# Changing a minibinder against the exodeoxyribonuclease VII small subunit

The target is the small subunit of exodeoxyribonuclease VII from Bacteroidota.

Target sequence: MEQDLTYSAAYEELENIALEMENEAVSIDELAVRVKRAAELIDFCQKKLRNTEKEVAAVMASMEDTKGSASKNTPNPSE

Starting binder: SPARERRVKRLIVEIVRTKILYRTDPDKGAKAKALLRELKEVAGADPGLKRGTASIVADVEEALRKQDAQWAAQ

Computed backbone of the complex, before any changes:
């Protein structure tokens, strides 16, 4: 089901985990399960942010190339 | 002891809350590491708690290492 995980869903699950862990009746064994899941979600969120930053940078670079190409016009393709 | 167990649980909760913030705030790394150090000291004084928290300590250490690397790659 990893294909269904989105940044907003992962963030919401992280917030829910933090709330559940504040219940003092939770055992250390139950906390261990939640810590592991939180670490996985944090890693997912960070990877998603990094990929987004790379995509934005690529779009910005493409916009510069498009603008530069439009300004200078390349010669005819067969040449 | 029950008091030590409650302190261990509180430290675990604080670590997770700080790790969530470290996701988007690079300044929270030092706090998370200090809390983990305290968790290891408090739990380590009791062999049962040390065993019971071993997987938590390992998971937190790995998560902090990954997050440090992600910030360093910026």
């Amino acid at each position: 089901m990893e294909q269904d995980l989105t940044y907003s869903a992962a963030y919401e699950e992280l917030e829910n985990i933090a709330l559940e862990m504040e219940n003092e009746a939770v055992s250390i064994d139950e906390l261990a399960v939640r810590v592991k899941r939180a670490a996985e979600l944090i890693d997912f969120c960070q990877k998603k942010l990094r990929n987004t930053e790379k995509e934005v940078a690529a779009v910005m670079a493409s916009m510069e190339d498009t603008k530069g190409s439009a300004s200078k016009n390349t010669p005819n393709p067969s040449e | 002891s029950p008091a030590r167990e409650r302190r261990v649980k509180r430290l675990i909760v604080e670590i997770v809350r700080t790790k969530i913030l470290y996701r988007t705030d690079p300044d929270k790394g030092a706090k998370a590491k200090a809390l983990l150090r305290e968790l290891k000291e408090v739990a380590g004084a009791d062999p049962g708690l040390k065993r019971g928290t071993a997987s938590i300590v390992a998971d937190v250490e790995e998560a902090l290492r990954k997050q440090d690397a992600q910030w360093a790659a910026q």

All structures and binding outcomes here are computed predictions, not measurements.

## 1. I12V

The first candidate carries I12V in the binder's first helix, and its predicted affinity is essentially unaltered. Isoleucine rests against target L31, while valine, one carbon smaller, only grazes target M21 and V35. Close contact between this position and L31 therefore seems dispensable. The starting binder remains the best design so far.

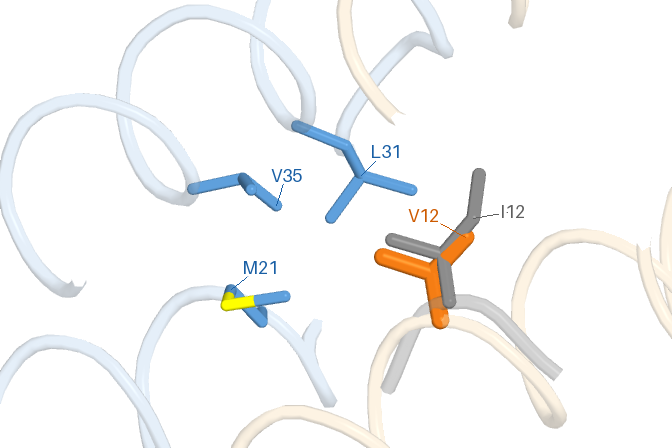
I12V near target M21, L31 and V35, with the old side chain in gray, the new one in orange and target residues in blue. These views use one predicted model apiece and draw its polar contacts as dashes; the text goes by what most predictions agree on, which may be fewer bonds.

## 2. I12R and G52I

With I12R in the first helix and G52I in the third, the complex is predicted to weaken greatly. Beforehand, I12 meets target L31 and G52 brushes target I28. Afterward, the binder cannot be placed reliably. Burying a charged arginine among hydrophobic residues is a plausible cause, but the effects of the two changes cannot be separated. Neither is kept.

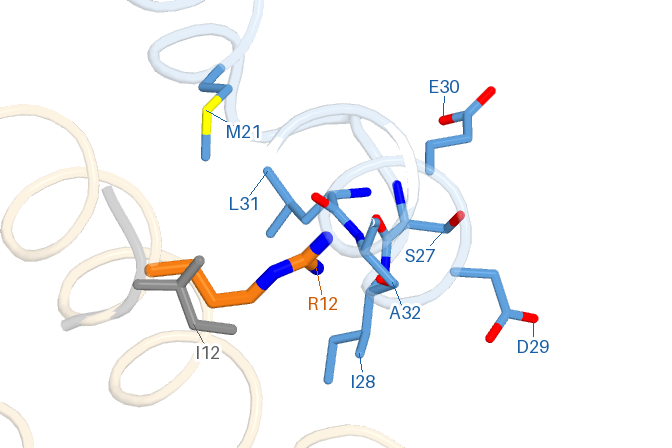
I12R, overlaid on the earlier design's pose, with target residues including M21, I28, L31 and A32.

## 3. A63E

For the A63E candidate, computed affinity stays about level with the best design so far. Alanine, in the third helix, lightly touches target A39. Glutamate reaches target I42 but also brings its negative charge near target D43. Elsewhere, binder R17 gains packing against target E22, and binder Q70 hydrogen-bonds to target R50. The added contacts and the repulsion may cancel, and the change is set aside.

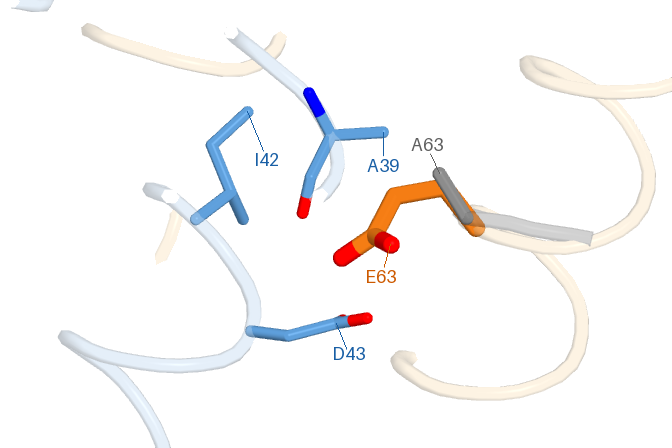
A63E with target A39, I42 and D43.

## 4. K9E

Judged against the best design so far, the K9E candidate's modelled hold on the target is far looser. This first-helix lysine donates a hydrogen bond to the backbone of target V26 and lies along S27, I28 and L31. With glutamate, no dependable bound arrangement emerges. Glutamate cannot donate that bond, and its charge probably suits this acidic stretch of the target poorly. K9 stays.

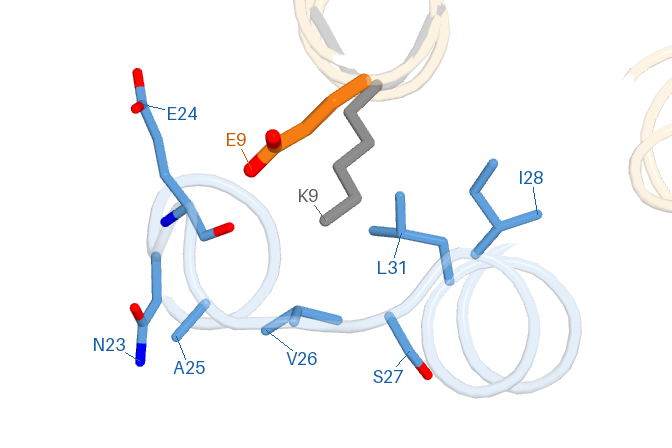
K9E, overlaid on the earlier design's pose, with target residues including E24, V26, S27, I28 and L31.

## 5. R17G

Predicted affinity is compromised by R17G. The first-helix arginine forms a salt bridge with target E22, whereas glycine makes no lasting contact. The interface shifts too: its gains include a salt bridge from binder R6 to target E24, but binder E5, I12 and Q70 lose their packing. Losing the E22 pairing, and placing a flexible glycine in a helix, could both contribute. The change is dropped.

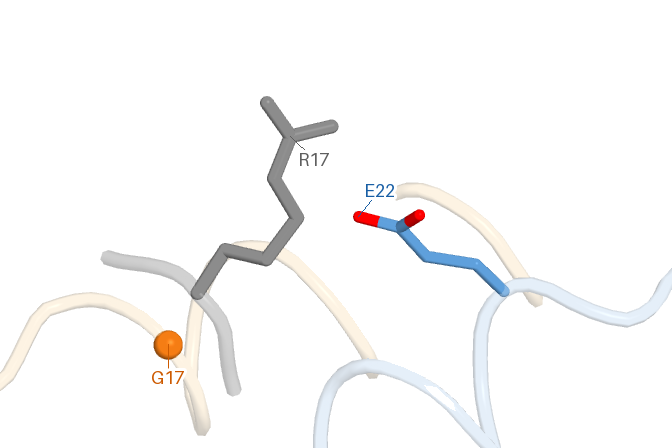
R17G with target E22.

## 6. K9G

Owing to K9G, the modelled complex weakens sharply. Glycine has no side chain to bond with the backbone of target V26 or to cover I28 and L31, and the binder's placement becomes uncertain. Since glycine adds no negative charge, repulsion alone cannot explain both results at position 9. The lysine's own contacts appear to matter, and it is retained.

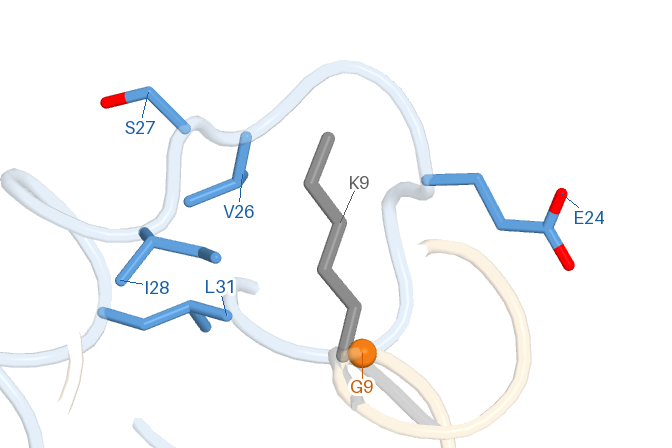
K9G, overlaid on the earlier design's pose, with target E24, V26, S27, I28 and L31.

## 7. V13P and G52R

For the candidate combining V13P and G52R, predicted affinity rises. In the first helix, proline keeps valine's contact with target M21 and adds E22. In the third, arginine lies against target I28, which glycine only skimmed, and forms a salt bridge with D29. Binder V8 also gains target I28 and binder R17 pairs with target E15, while binder K9 and K19 lose packing against target S27 and I42, respectively.

Proline usually strains a helix, so arginine is the tempting explanation, but this candidate cannot assign the credit. Both changes are carried forward in the new best design so far.

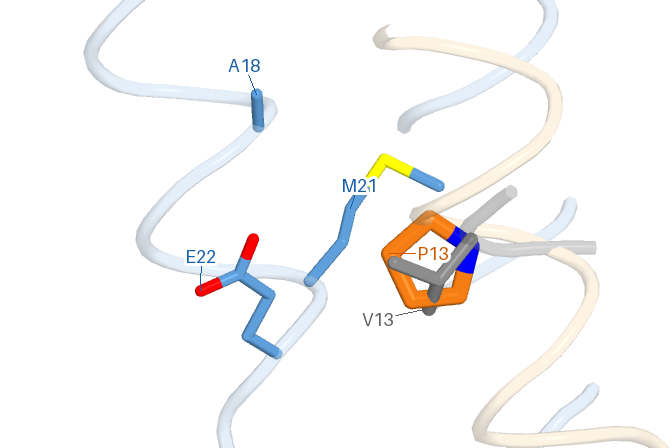
V13P with target A18, M21 and E22.

## 8. K19Q

Compared with the best design so far, the K19Q candidate is expected to hold the target more firmly. Lysine and glutamine both make only glancing contact with target I42 from the first helix. Nearby, binder R23 gains contact with I42, and a hydrogen bond to target Q46 passes from binder Q67 to Q70. Removing a charge beside a hydrophobic patch may help, though the direct contacts do not explain the gain. K19Q is kept.

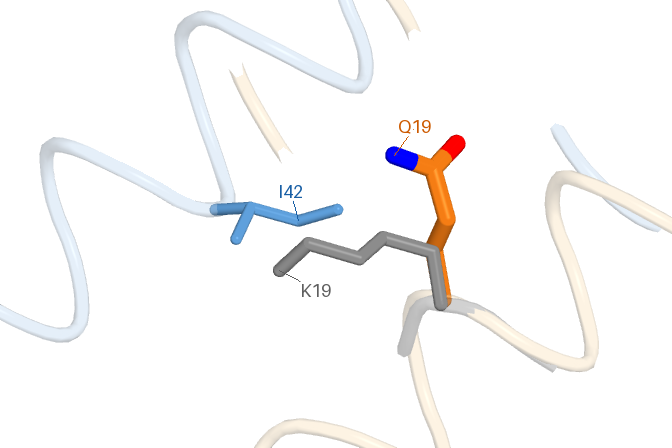
K19Q with target I42.

## 9. I12M

Computed affinity for I12M is severely compromised. Methionine meets target L31 just as isoleucine does, and binder V16 even gains contact with target A38, so the contacts leave this loss unexplained. Given that valine is tolerated, a longer, more flexible side chain may fit the site poorly. The change is discarded.

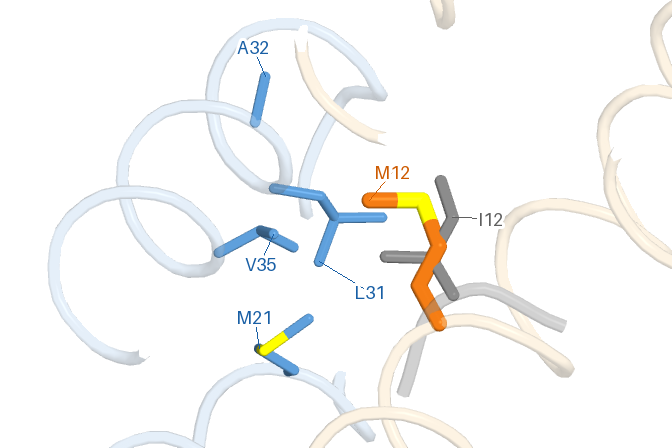
I12M with target M21, L31, A32 and V35.

## 10. K66Y

As a result of K66Y, the complex is predicted to weaken. In the best design so far, this third-helix lysine forms a salt bridge with target D43. Tyrosine gives that up to lean on target Q46. Binder Q70 loses its hydrogen bond to Q46, and binder R17 loses contact with target A18. The ring seems a poor exchange for these polar interactions, so K66 stays.

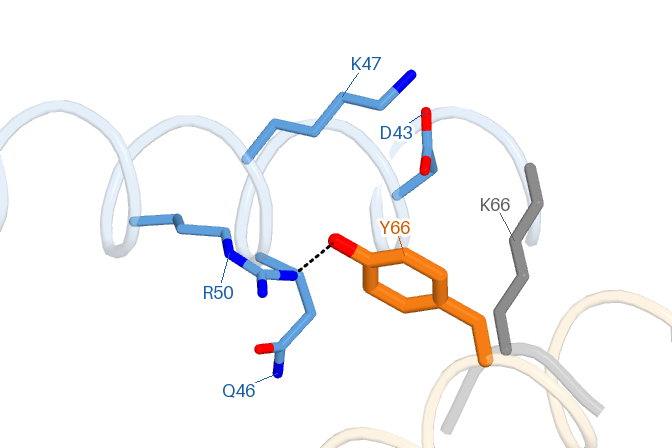
K66Y with target D43, Q46, K47 and R50.

## 11. R23K and R52F

With R23K and R52F together, modelled affinity falls steeply. R23, in the first helix, hydrogen-bonds to target Y7 and contacts Y11 and I42, while binder R52 covers target I28 and pairs with D29. The candidate has no trustworthy bound structure from which to read new contacts. Disturbing two distant parts of the interface at once may be too much, though either change could be responsible alone. Both are dropped.

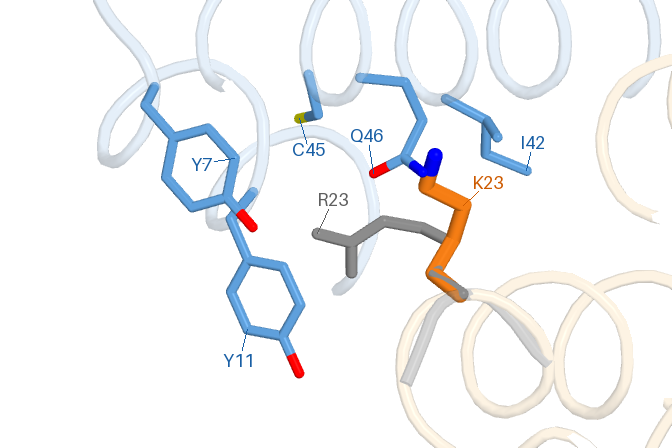
R23K, overlaid on the earlier design's pose, with target Y7, Y11, I42, C45 and Q46.

## 12. R23I

Judged against the best design so far, the R23I candidate's predicted hold is firmer. Isoleucine gives up arginine's hydrogen bond to target Y7 and its contact with Y11, and settles against I42, C45 and Q46. Its neighbors join in: binder Q19 and I20 both gain target I42, and I20 also gains Y11.

A compact hydrophobic side chain seems to let this region fit more snugly. That apparently outweighs the loss of the salt bridges made by binder R52 and K66, and of the contact between binder V8 and target I28. R23I is carried forward.

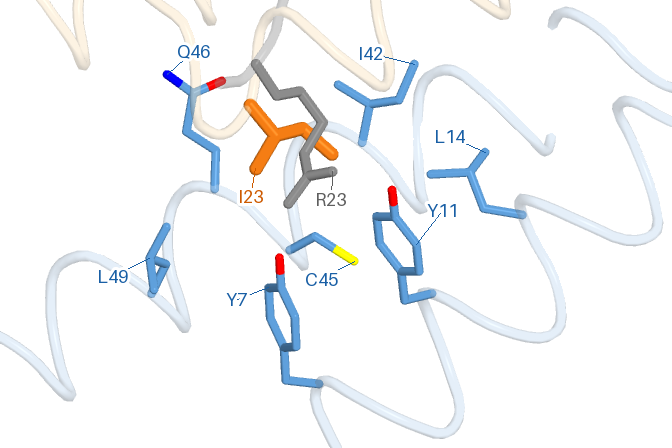
R23I with target residues including Y7, Y11, I42, C45 and Q46.

## 13. L49I

Expected affinity is about unaltered by L49I. Both isomers sit in the third helix at the fringe of target I28, so moving the side chain's branch point has little to act on. Binder R52 regains its salt bridge with target D29, without evident benefit. The change is not adopted.

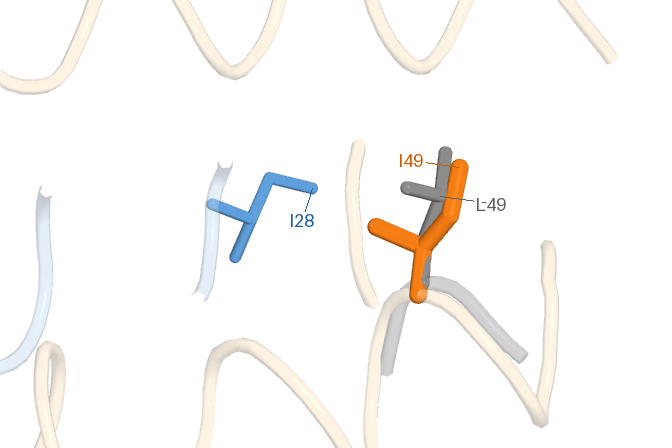
L49I with target I28.

## 14. R52A

After R52A, the modelled complex stays about as stable as before. Arginine lies against target I28, which alanine scarcely reaches. Binder K9 picks up target S27, and binder E5 loses I28. The long side chain is thus dispensable in this design. That hints at a role for P13 in the earlier paired gain, but does not prove one, because R52 then had a salt bridge that it now lacks. The best design so far keeps R52.

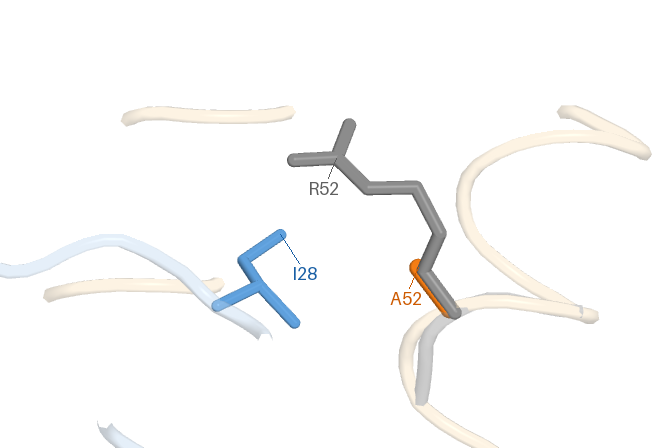
R52A with target I28.

## 15. I12L and Q74Y

For the I12L and Q74Y candidate, predicted affinity stays roughly level. Leucine preserves the contact with target L31. At the binder's tail, tyrosine keeps glutamine's contact with target R50 and adds packing and a hydrogen bond with E53. Binder V8 and K9 gain contacts, while I20 loses target I42 and I56 loses target L31. The changes may each be neutral or may offset one another, and neither is kept.

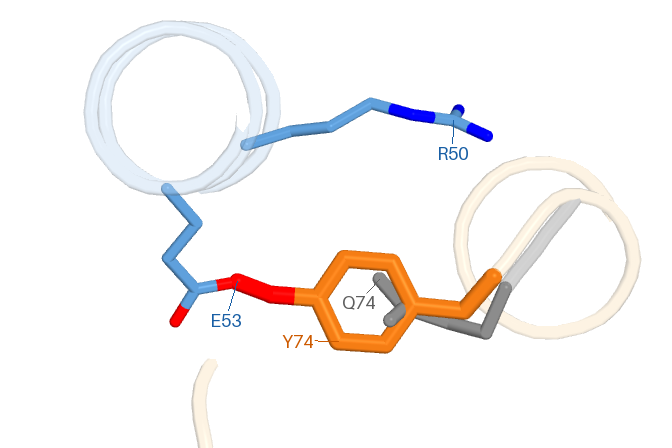
Q74Y with target R50 and E53.

## 16. D59E

Beside the best design so far, the D59E candidate's computed hold is neither clearly firmer nor looser. Aspartate, in the third helix, skims target V35, K36 and A39. The longer glutamate rests against K36, but no salt bridge appears despite their opposite charges. This contact seems to add little, and D59 stays.

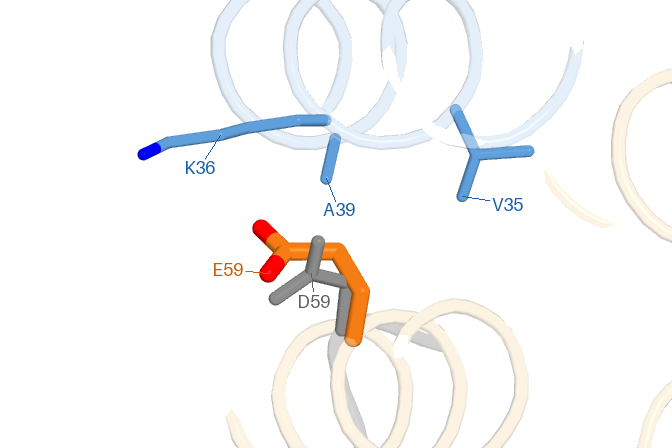
D59E with target V35, K36 and A39.

## 17. I56W

Modelled affinity is compromised by I56W. From the third helix, isoleucine fits against target L31, A32 and V35. Tryptophan keeps A32 and V35 but loses L31, suggesting that its broad, rigid ring matches this hydrophobic surface less well. Renewed contacts from binder V8 to target I28 and from binder R52 to target D29 do not compensate. The change is dropped.

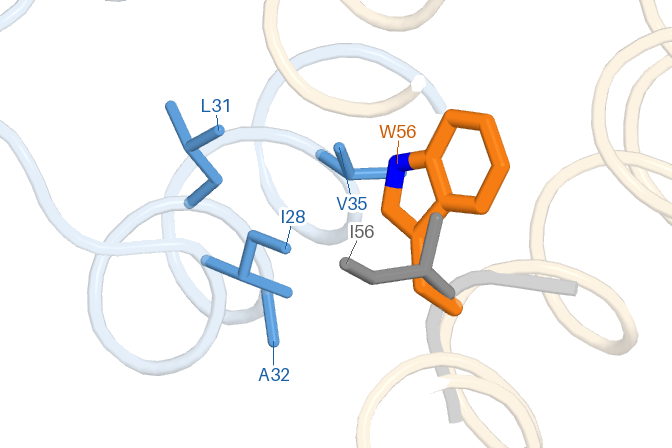
I56W with target I28, L31, A32 and V35.

## 18. V16M

With V16M, the complex is predicted to hold together much as before. The first-helix valine contacts target M21, and methionine extends that reach to V35 and A38. Binder V8 gains target I28, but binder I20 loses I42. The larger side chain may redistribute packing more than improve it, and it is not adopted.

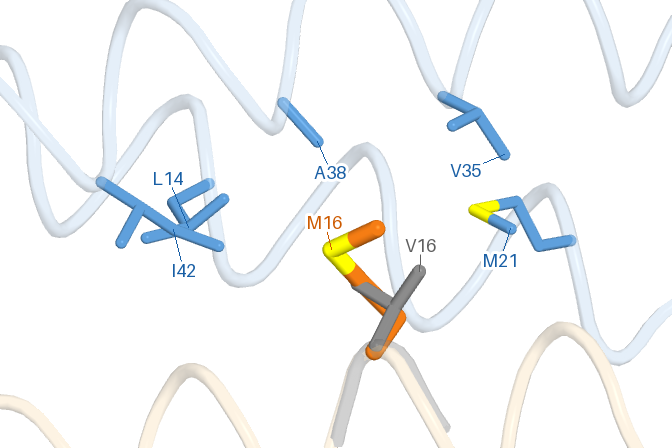
V16M with target L14, M21, V35, A38 and I42.

## The final design and what the target favors

The best design overall carries V13P, K19Q, R23I and G52R. It is predicted to bind far better than the starting binder, and its interface is modelled with confidence.

Final sequence: SPARERRVKRLIPEIVRTQILYITDPDKGAKAKALLRELKEVAGADPGLKRRTASIVADVEEALRKQDAQWAAQ

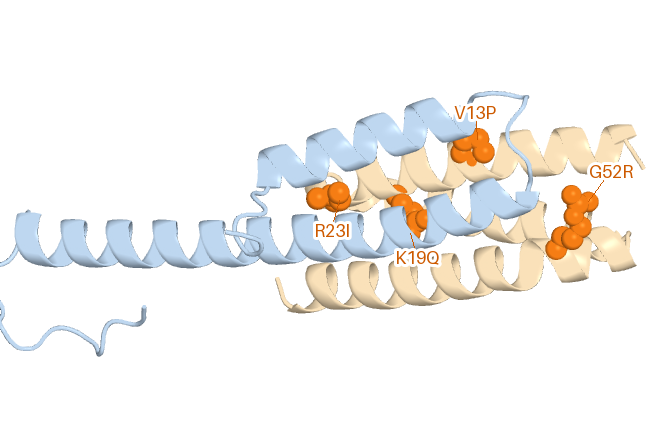
The whole final complex, with the target in pale blue, the binder in pale orange and the side chains that differ from the start as orange spheres.

The predictions favor a binder whose first and third helices cover the target's hydrophobic face with compact, mostly aliphatic side chains. Binder I12 and I56 meet target L31, with I56 also reaching A32 and V35. Binder P13 and V16 cover target M21, and binder I20 and I23 gather around target I42. In that last region, isoleucine is preferred to arginine at binder position 23, and neutral glutamine to lysine at 19.

Around this core, the predictions favor a few positive side chains with specific partners. Binder K9 bonds to the target's backbone at E24 and V26, and both replacements tried are very costly. Binder R17 pairs with target E22 and is preferred to glycine. Lysine is also preferred to tyrosine at binder position 66, although its salt bridge is absent from the final model.

The changes to avoid are those that remove these positive residues, along with methionine at binder position 12, probably arginine there too, and tryptophan at 56. Binder positions 16, 49, 52 and 59 tolerate the single changes tried, but extra contacts there do not by themselves raise predicted affinity.